# Fitting a helical minibinder to FlbD

The binder in this study covers a patch of β-strands and loops on the bacterial flagellar protein FlbD. Hydrophobic side chains share this surface with charged ones of both signs, and a 77-residue minibinder lays two helices against it.

Target sequence: MIKVTTLDKRELVLNAELIERIESVPETVITLTNGKKVLVTQTVDEIIDRVVAYRQRTLRPEPARDEVE

Starting binder: SRRARLRAALQRVLREAKGFRSARDAFRKIYGRLRRIREEDPELASDLVALNIDMLDARDAGASPAEYLALVRRYAQ

A model of the two together, with the target as the first chain:
């Protein structure tokens, strides 16, 4: 789940797994797999960073820097 | 009123947005004008965001310049 801010200044939480594409027109447009669109104030890169951070929290089995053997 | 300002602004778009060379050109020119109105008058933002979304849906569906103008006209009523 990622938090975004819509162009009309409301906060919205999106299921990042349902994002089909992200484009700049020139505002950032998130298109979901069901065809719905959200216009957000964040940049494309900012949204990508949030998706990456979400996936790292759910997919990474262990932190790389904490284990020394 | 807010609706009267929205109607006047969109009717101006309809008068000024002419001579499109392609569907892509029509989208760019119309969408850009709607964006500028939204930036200049925050009280219209919710209506214009909705119209901008309809424009993006129409683009994805392969809309013609006439179809983009019809969307604007619908909101201008």
């Amino acid at each position: 789940m990622i938090k975004v801010t819509t162009l009309d200044k409301r906060e919205l939480v999106l299921n990042a797994e349902l994002i089909e594409r992200i484009e700049s027109v020139p505002e950032t447009v998130i298109t979901l797999t069901n065809g719905k669109k959200v216009l957000v104030t964040q940049t494309v890169d900012e949204i990508i960073d949030r998706v990456v951070a979400y996936r790292q929290r759910t997919l990474r089995p262990e932190p790389a820097r904490d284990e020394v053997e | 009123s807010r609706r009267a300002r929205l109607r006047a602004a969109l009717q101006r778009v309809l008068r000024e947005a002419k001579g499109f060379r392609s569907a892509r050109d029509a989208f760019r020119k119309i969408y850009g004008r709607l964006r500028r109105i939204r930036e200049e008058d925050p009280e219209l933002a919710s209506d214009l965001v909705a119209l901008n979304i309809d424009m993006l849906d129409a683009r994805d569906a392969g809309a013609s310049p006439a179809e983009y103008l019809a969307l604007v006209r619908r909101y201008a009523q």

On the binder's second helix, Phe27 and Tyr31 rest against target Val25, while Arg35 and Arg38 pair with target Glu27. On its third helix, Ile53 and Leu56 supply nonpolar contacts, and Asp57, Arg59 and Asp60 face the target's Arg21, Glu23 and Lys37.

Each step makes one substitution in the binder and compares it with the baseline, the best design so far. All structures and changes in binding described here are predictions, not measurements.

## From a binder loop to the target's charged strands

The first step, Ala17Phe, is predicted to be tolerated. The position lies in a binder loop, where neither the methyl group nor the aromatic ring makes lasting contact with FlbD. Only improvements are carried forward, so the starting design remains the baseline.

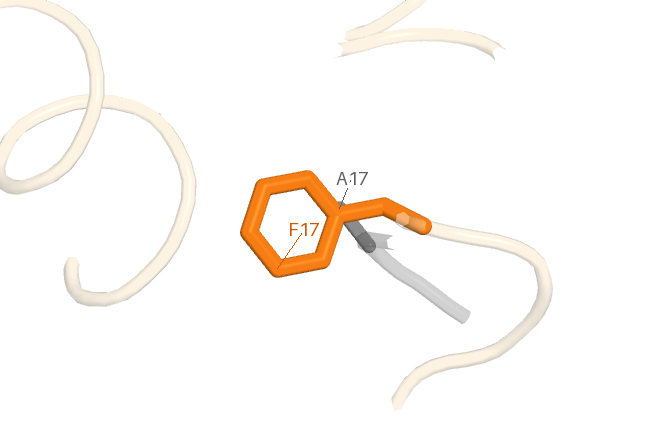
Ala17Phe, with no target residue near enough to draw; close-ups show the old side chain in gray, the new one in orange and target residues in blue. Each close-up shows one of several predicted models, with close polar atoms joined by dashes; the text counts only contacts that most of the models share.

Asp57Ala, on the third helix, weakens predicted binding. The aspartate forms a salt bridge with target Lys37, which alanine only grazes. That lysine also ends up near the binder's Arg59, so the substitution may trade an attraction for a repulsion.

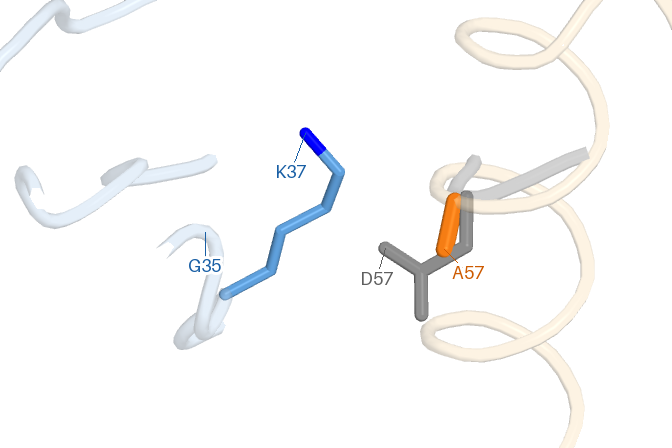
Asp57Ala beside target Gly35 and Lys37.

One turn along, Asp60Glu is predicted to be damaging. Glutamate keeps both salt bridges, to target Arg21 and Lys37, and binder Arg59 no longer sits near the like charge of Arg21. These contacts do not explain the loss, though a longer, more flexible side chain may cost more to hold in place.

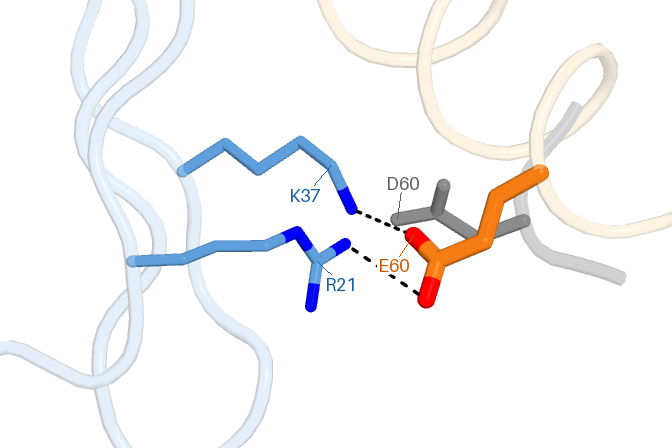
Asp60Glu with target Arg21 and Lys37.

## The target's Glu27 loop and neighboring strands

Arg35Asn, on the second helix, leaves predicted binding about the same. Arginine lies against target Pro26 and Glu27 and forms a salt bridge with the latter. Asparagine offers just a hydrogen bond to Glu27, and binder Arg38 loses its own bridge too. The new bond may compensate, but the baseline keeps arginine.

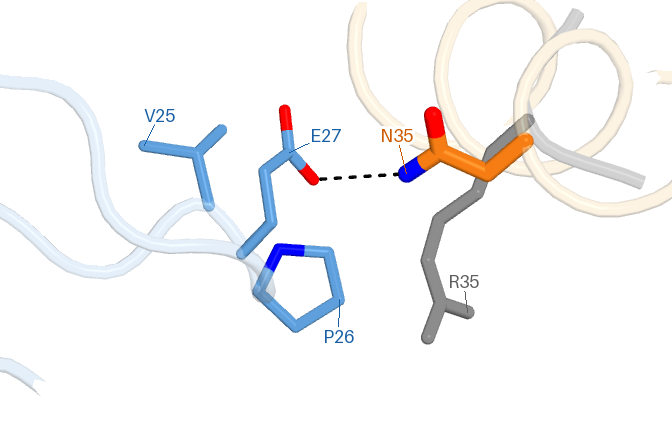
Arg35Asn next to target Val25, Pro26 and Glu27.

Leu56Ile is predicted to be tolerated on the third helix. Both isomers touch target Val29 and Lys37, and isoleucine exchanges target Val25 for Leu39. It looks like an even trade of hydrophobic contacts, and leucine stays.

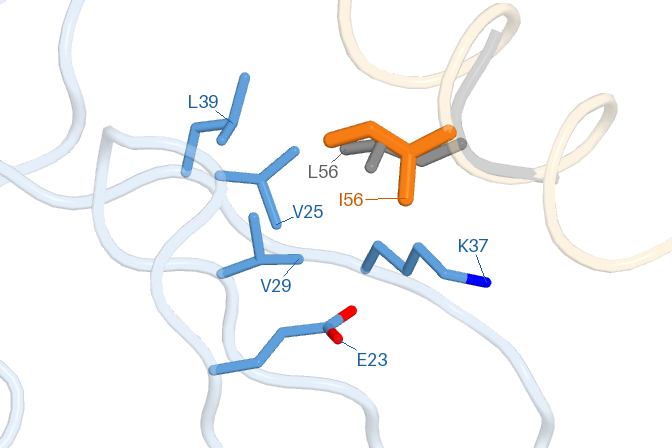
Leu56Ile among target Glu23, Val25, Val29, Lys37 and Leu39.

With Arg59Met, on the same helix, predicted binding is weaker. Arginine sits near the positive target Arg21, but it also bridges to target Glu23. Methionine merely brushes target Val25, while binder Tyr31 and Arg35 lose their packing against target Val25 and Pro26, respectively. These losses apparently outweigh any relief from repulsion.

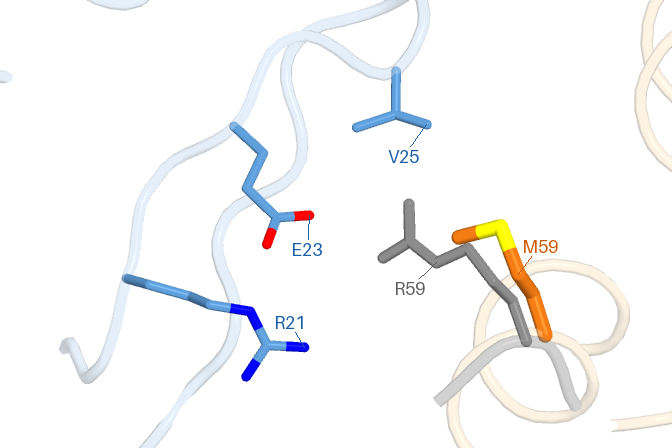
Arg59Met with target Arg21, Glu23 and Val25.

Back on the second helix, Arg38Lys is predicted to be damaging. Lysine preserves the salt bridge to target Glu27, but binder Arg35 loses its bridge to that residue. Arginine's broad guanidinium group may organize this corner in a way that charge alone cannot.

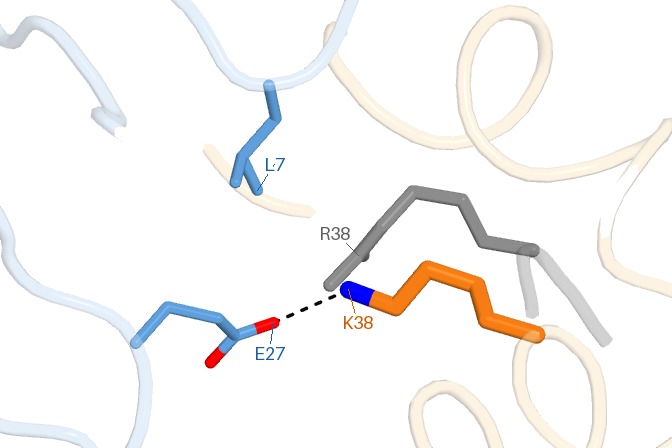
Arg38Lys near target Leu7 and Glu27.

Ile53Asp, on the third helix, makes predicted binding far weaker. Isoleucine nestles against target Leu39, whereas the aspartate variant cannot be placed reliably on FlbD, so its contacts are unknown. A likely cause is the cost of pulling a carboxylate out of water and onto a hydrophobic surface.

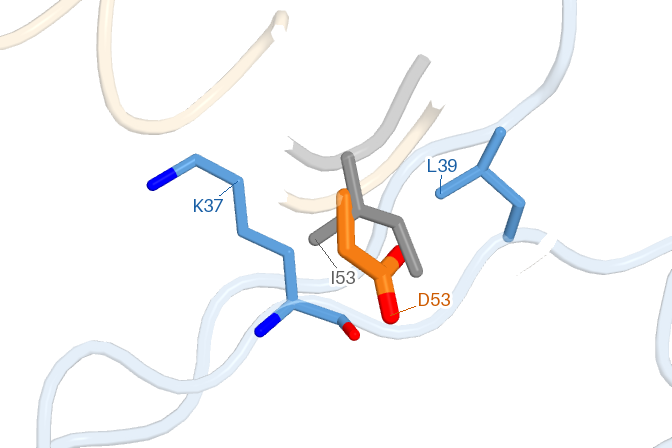
Ile53Asp with target Lys37 and Leu39.

Asp57Gly is predicted to be damaging. Like alanine, glycine hardly reaches target Lys37 and leaves binder Arg59 close to that positive charge. Binder Arg35 also loses its bridge to target Glu27. Glycine can loosen a helix, but the missing acid is the simpler explanation for both variants.

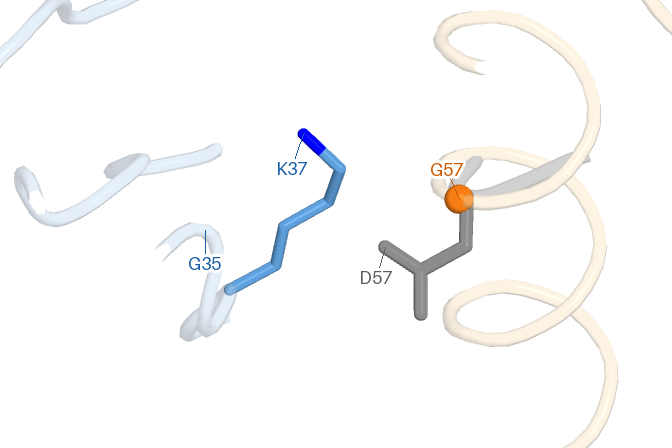
Asp57Gly beside target Gly35 and Lys37.

Predicted binding is essentially unchanged by Gly32Gln, on the second helix. Neither residue engages FlbD consistently, so the added amide seems to have little to contribute, and it is not kept.

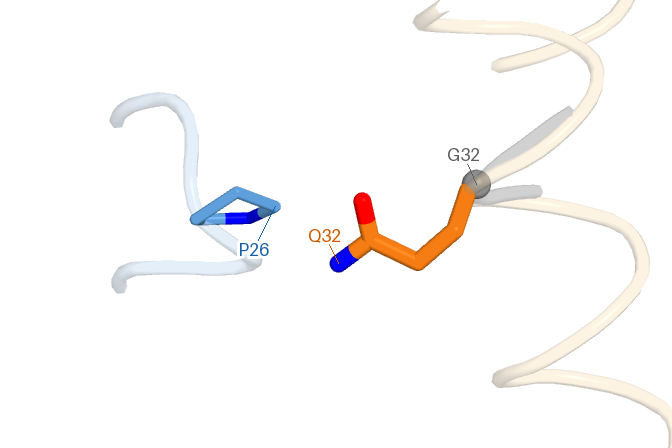
Gly32Gln with target Pro26.

## The target's basic pair and Leu7 loop

Asp60Ala is predicted to be severely damaging. Both salt bridges, to target Arg21 and Lys37, disappear, and alanine makes no stable contact in their place. On the second helix, binder Tyr31 slips off target Val25 and binder Arg35 off target Pro26, suggesting that this aspartate helps seat the whole binder.

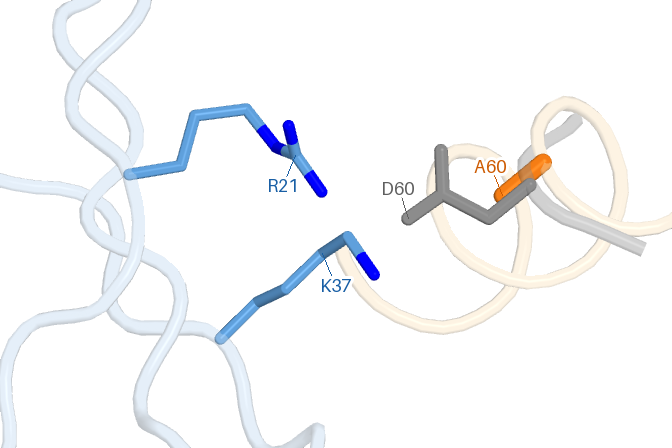
Asp60Ala with target Arg21 and Lys37.

Arg38Gln gives weaker predicted binding. The neutral amide gives up the salt bridge to target Glu27 and only skims target Leu7. That bridge is unlikely to be the whole story, since lysine keeps it and still does worse, while Arg35Asn loses it at no evident cost. Arginine's reach and shape may matter too.

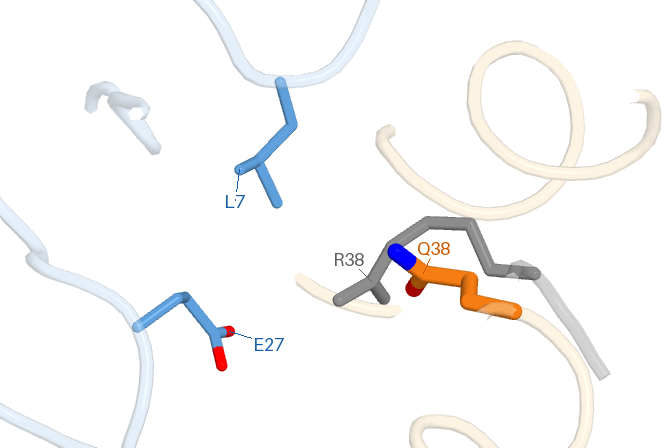
Arg38Gln near target Leu7 and Glu27.

On the third helix, Val49Leu is predicted to be tolerated. Valine makes only glancing contact with target Leu7, while leucine settles against Leu7, Asp8 and Leu39. The contacts do not reveal why this extra packing brings no gain, and valine remains in the baseline.

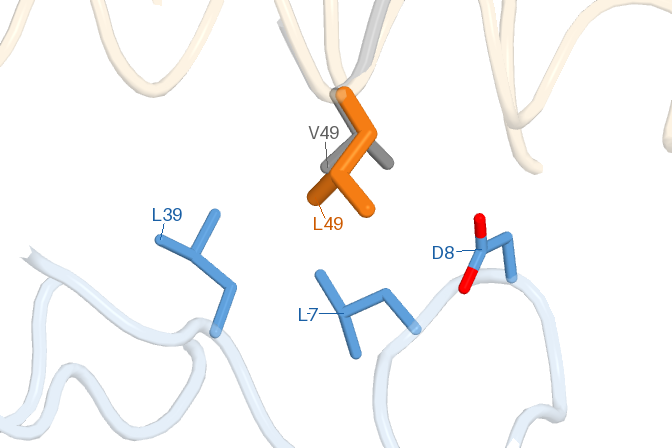
Val49Leu among target Leu7, Asp8 and Leu39.

Predicted binding weakens with Asp60Gln. A hydrogen bond to target Lys37 replaces the salt bridges to Arg21 and Lys37. That remaining polar link may be why glutamine costs less than alanine, although none of the replacements, even glutamate, matches the short, charged aspartate.

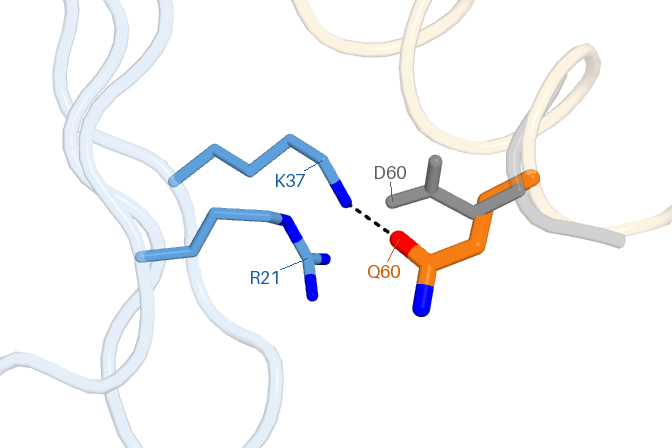
Asp60Gln with target Arg21 and Lys37.

Ala45Val, early in the third helix, is predicted to be advantageous. Alanine has no persistent contact with FlbD, but valine reaches target Asp8 and packs against it. Its extra methyl groups probably extend the interface over this loop. The Val45 design becomes the baseline.

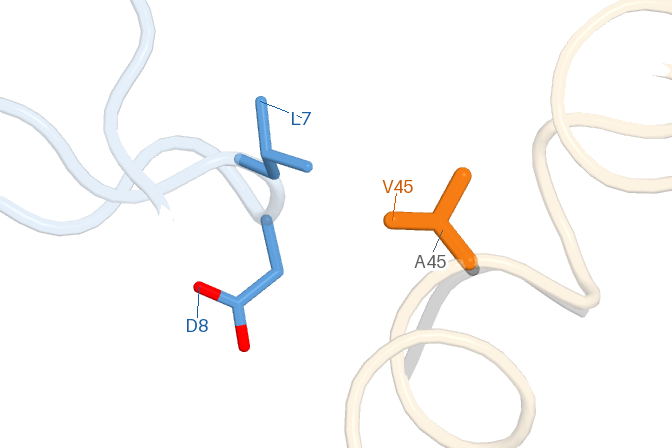
Ala45Val beside target Leu7 and Asp8.

## The binder's first and third helices

Added to this baseline, Ala9Lys is predicted to be tolerated. The position is on the first helix, and neither side chain holds a contact with the target, which fits the lack of effect. The lysine is not carried forward.

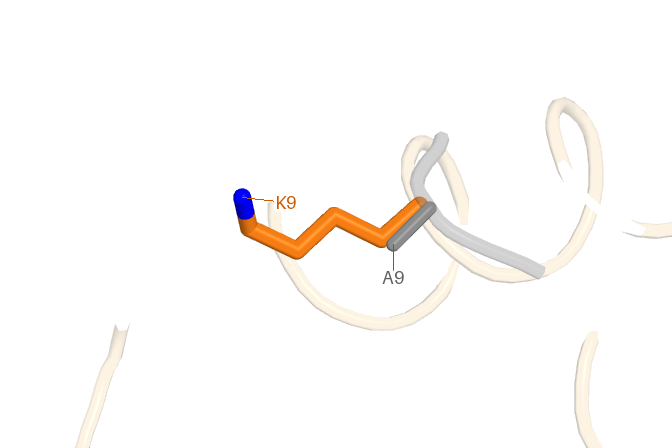
Ala9Lys, with no target residue close enough to show.

Arg59Lys, on the third helix, is predicted to be damaging. Lysine retains the positive charge but finds no regular partner on FlbD. As with methionine, the bridge to target Glu23 is gone, suggesting that it takes arginine's length and geometry to form it.

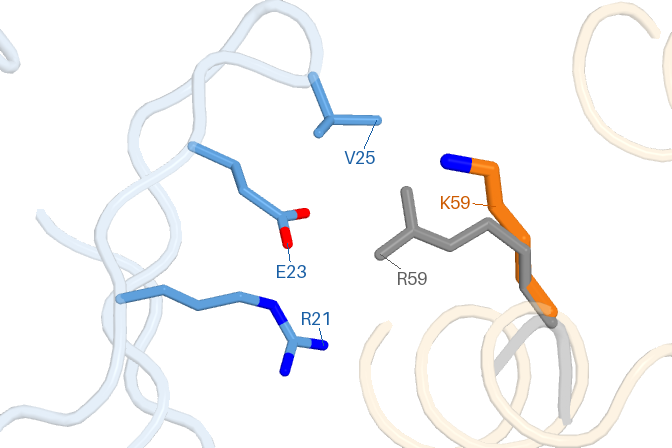
Arg59Lys with target Arg21, Glu23 and Val25.

Asn52Gln, on the same helix, makes predicted binding stronger. Asparagine scarcely reaches target Leu39. Glutamine, one methylene longer, lies against it and hydrogen-bonds to target Glu27. These gains seem to outweigh the loss of a contact that binder Tyr31 makes with Glu27 in the baseline, and the substitution is kept.

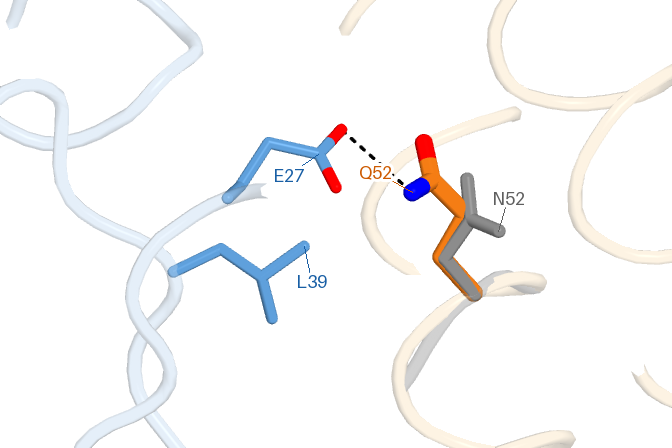
Asn52Gln with target Glu27 and Leu39.

## What this surface of FlbD wants

The best design combines Ala45Val and Asn52Gln. Its modelled interface is a confident one, and its predicted binding is far stronger than that of the starting design.

Final binder: SRRARLRAALQRVLREAKGFRSARDAFRKIYGRLRRIREEDPELVSDLVALQIDMLDARDAGASPAEYLALVRRYAQ

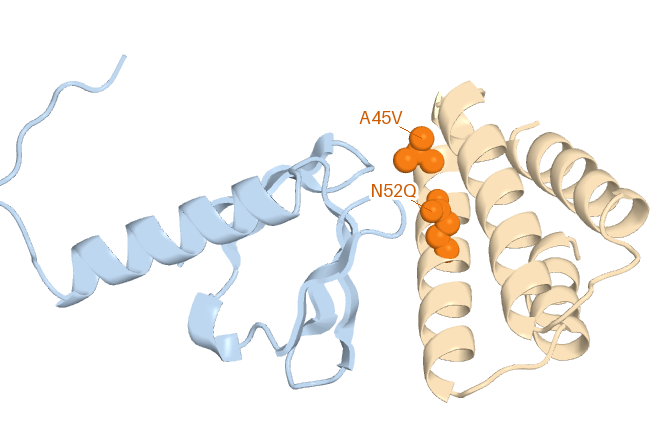
The final complex, with FlbD in pale blue, the binder in pale orange, and the Ala45Val and Asn52Gln side chains as orange spheres.

The predictions favor charged side chains of particular shapes. Binder Asp60 bridges target Arg21 and Lys37, with binder Asp57 as a second partner for that lysine. Arginine is preferred at binder positions 38 and 59, facing target Glu27 and Glu23, while position 35 also accepts asparagine.

They also favor nonpolar cover for the target's hydrophobic residues: isoleucine at binder position 53 against target Leu39, and leucine or isoleucine at 56 against target Val29. Binder Phe27 and Tyr31 cover target Val25, though neither is varied here. The gains come from modest extensions, with valine at binder position 45 reaching target Asp8 and glutamine at 52 reaching target Glu27 and Leu39.

Above all, the predictions argue against putting an acid at position 53 or cutting Asp60 back to alanine. They also disfavor removing the acid at 57 and making seemingly conservative swaps, namely glutamate at 60 or lysine at 38 or 59.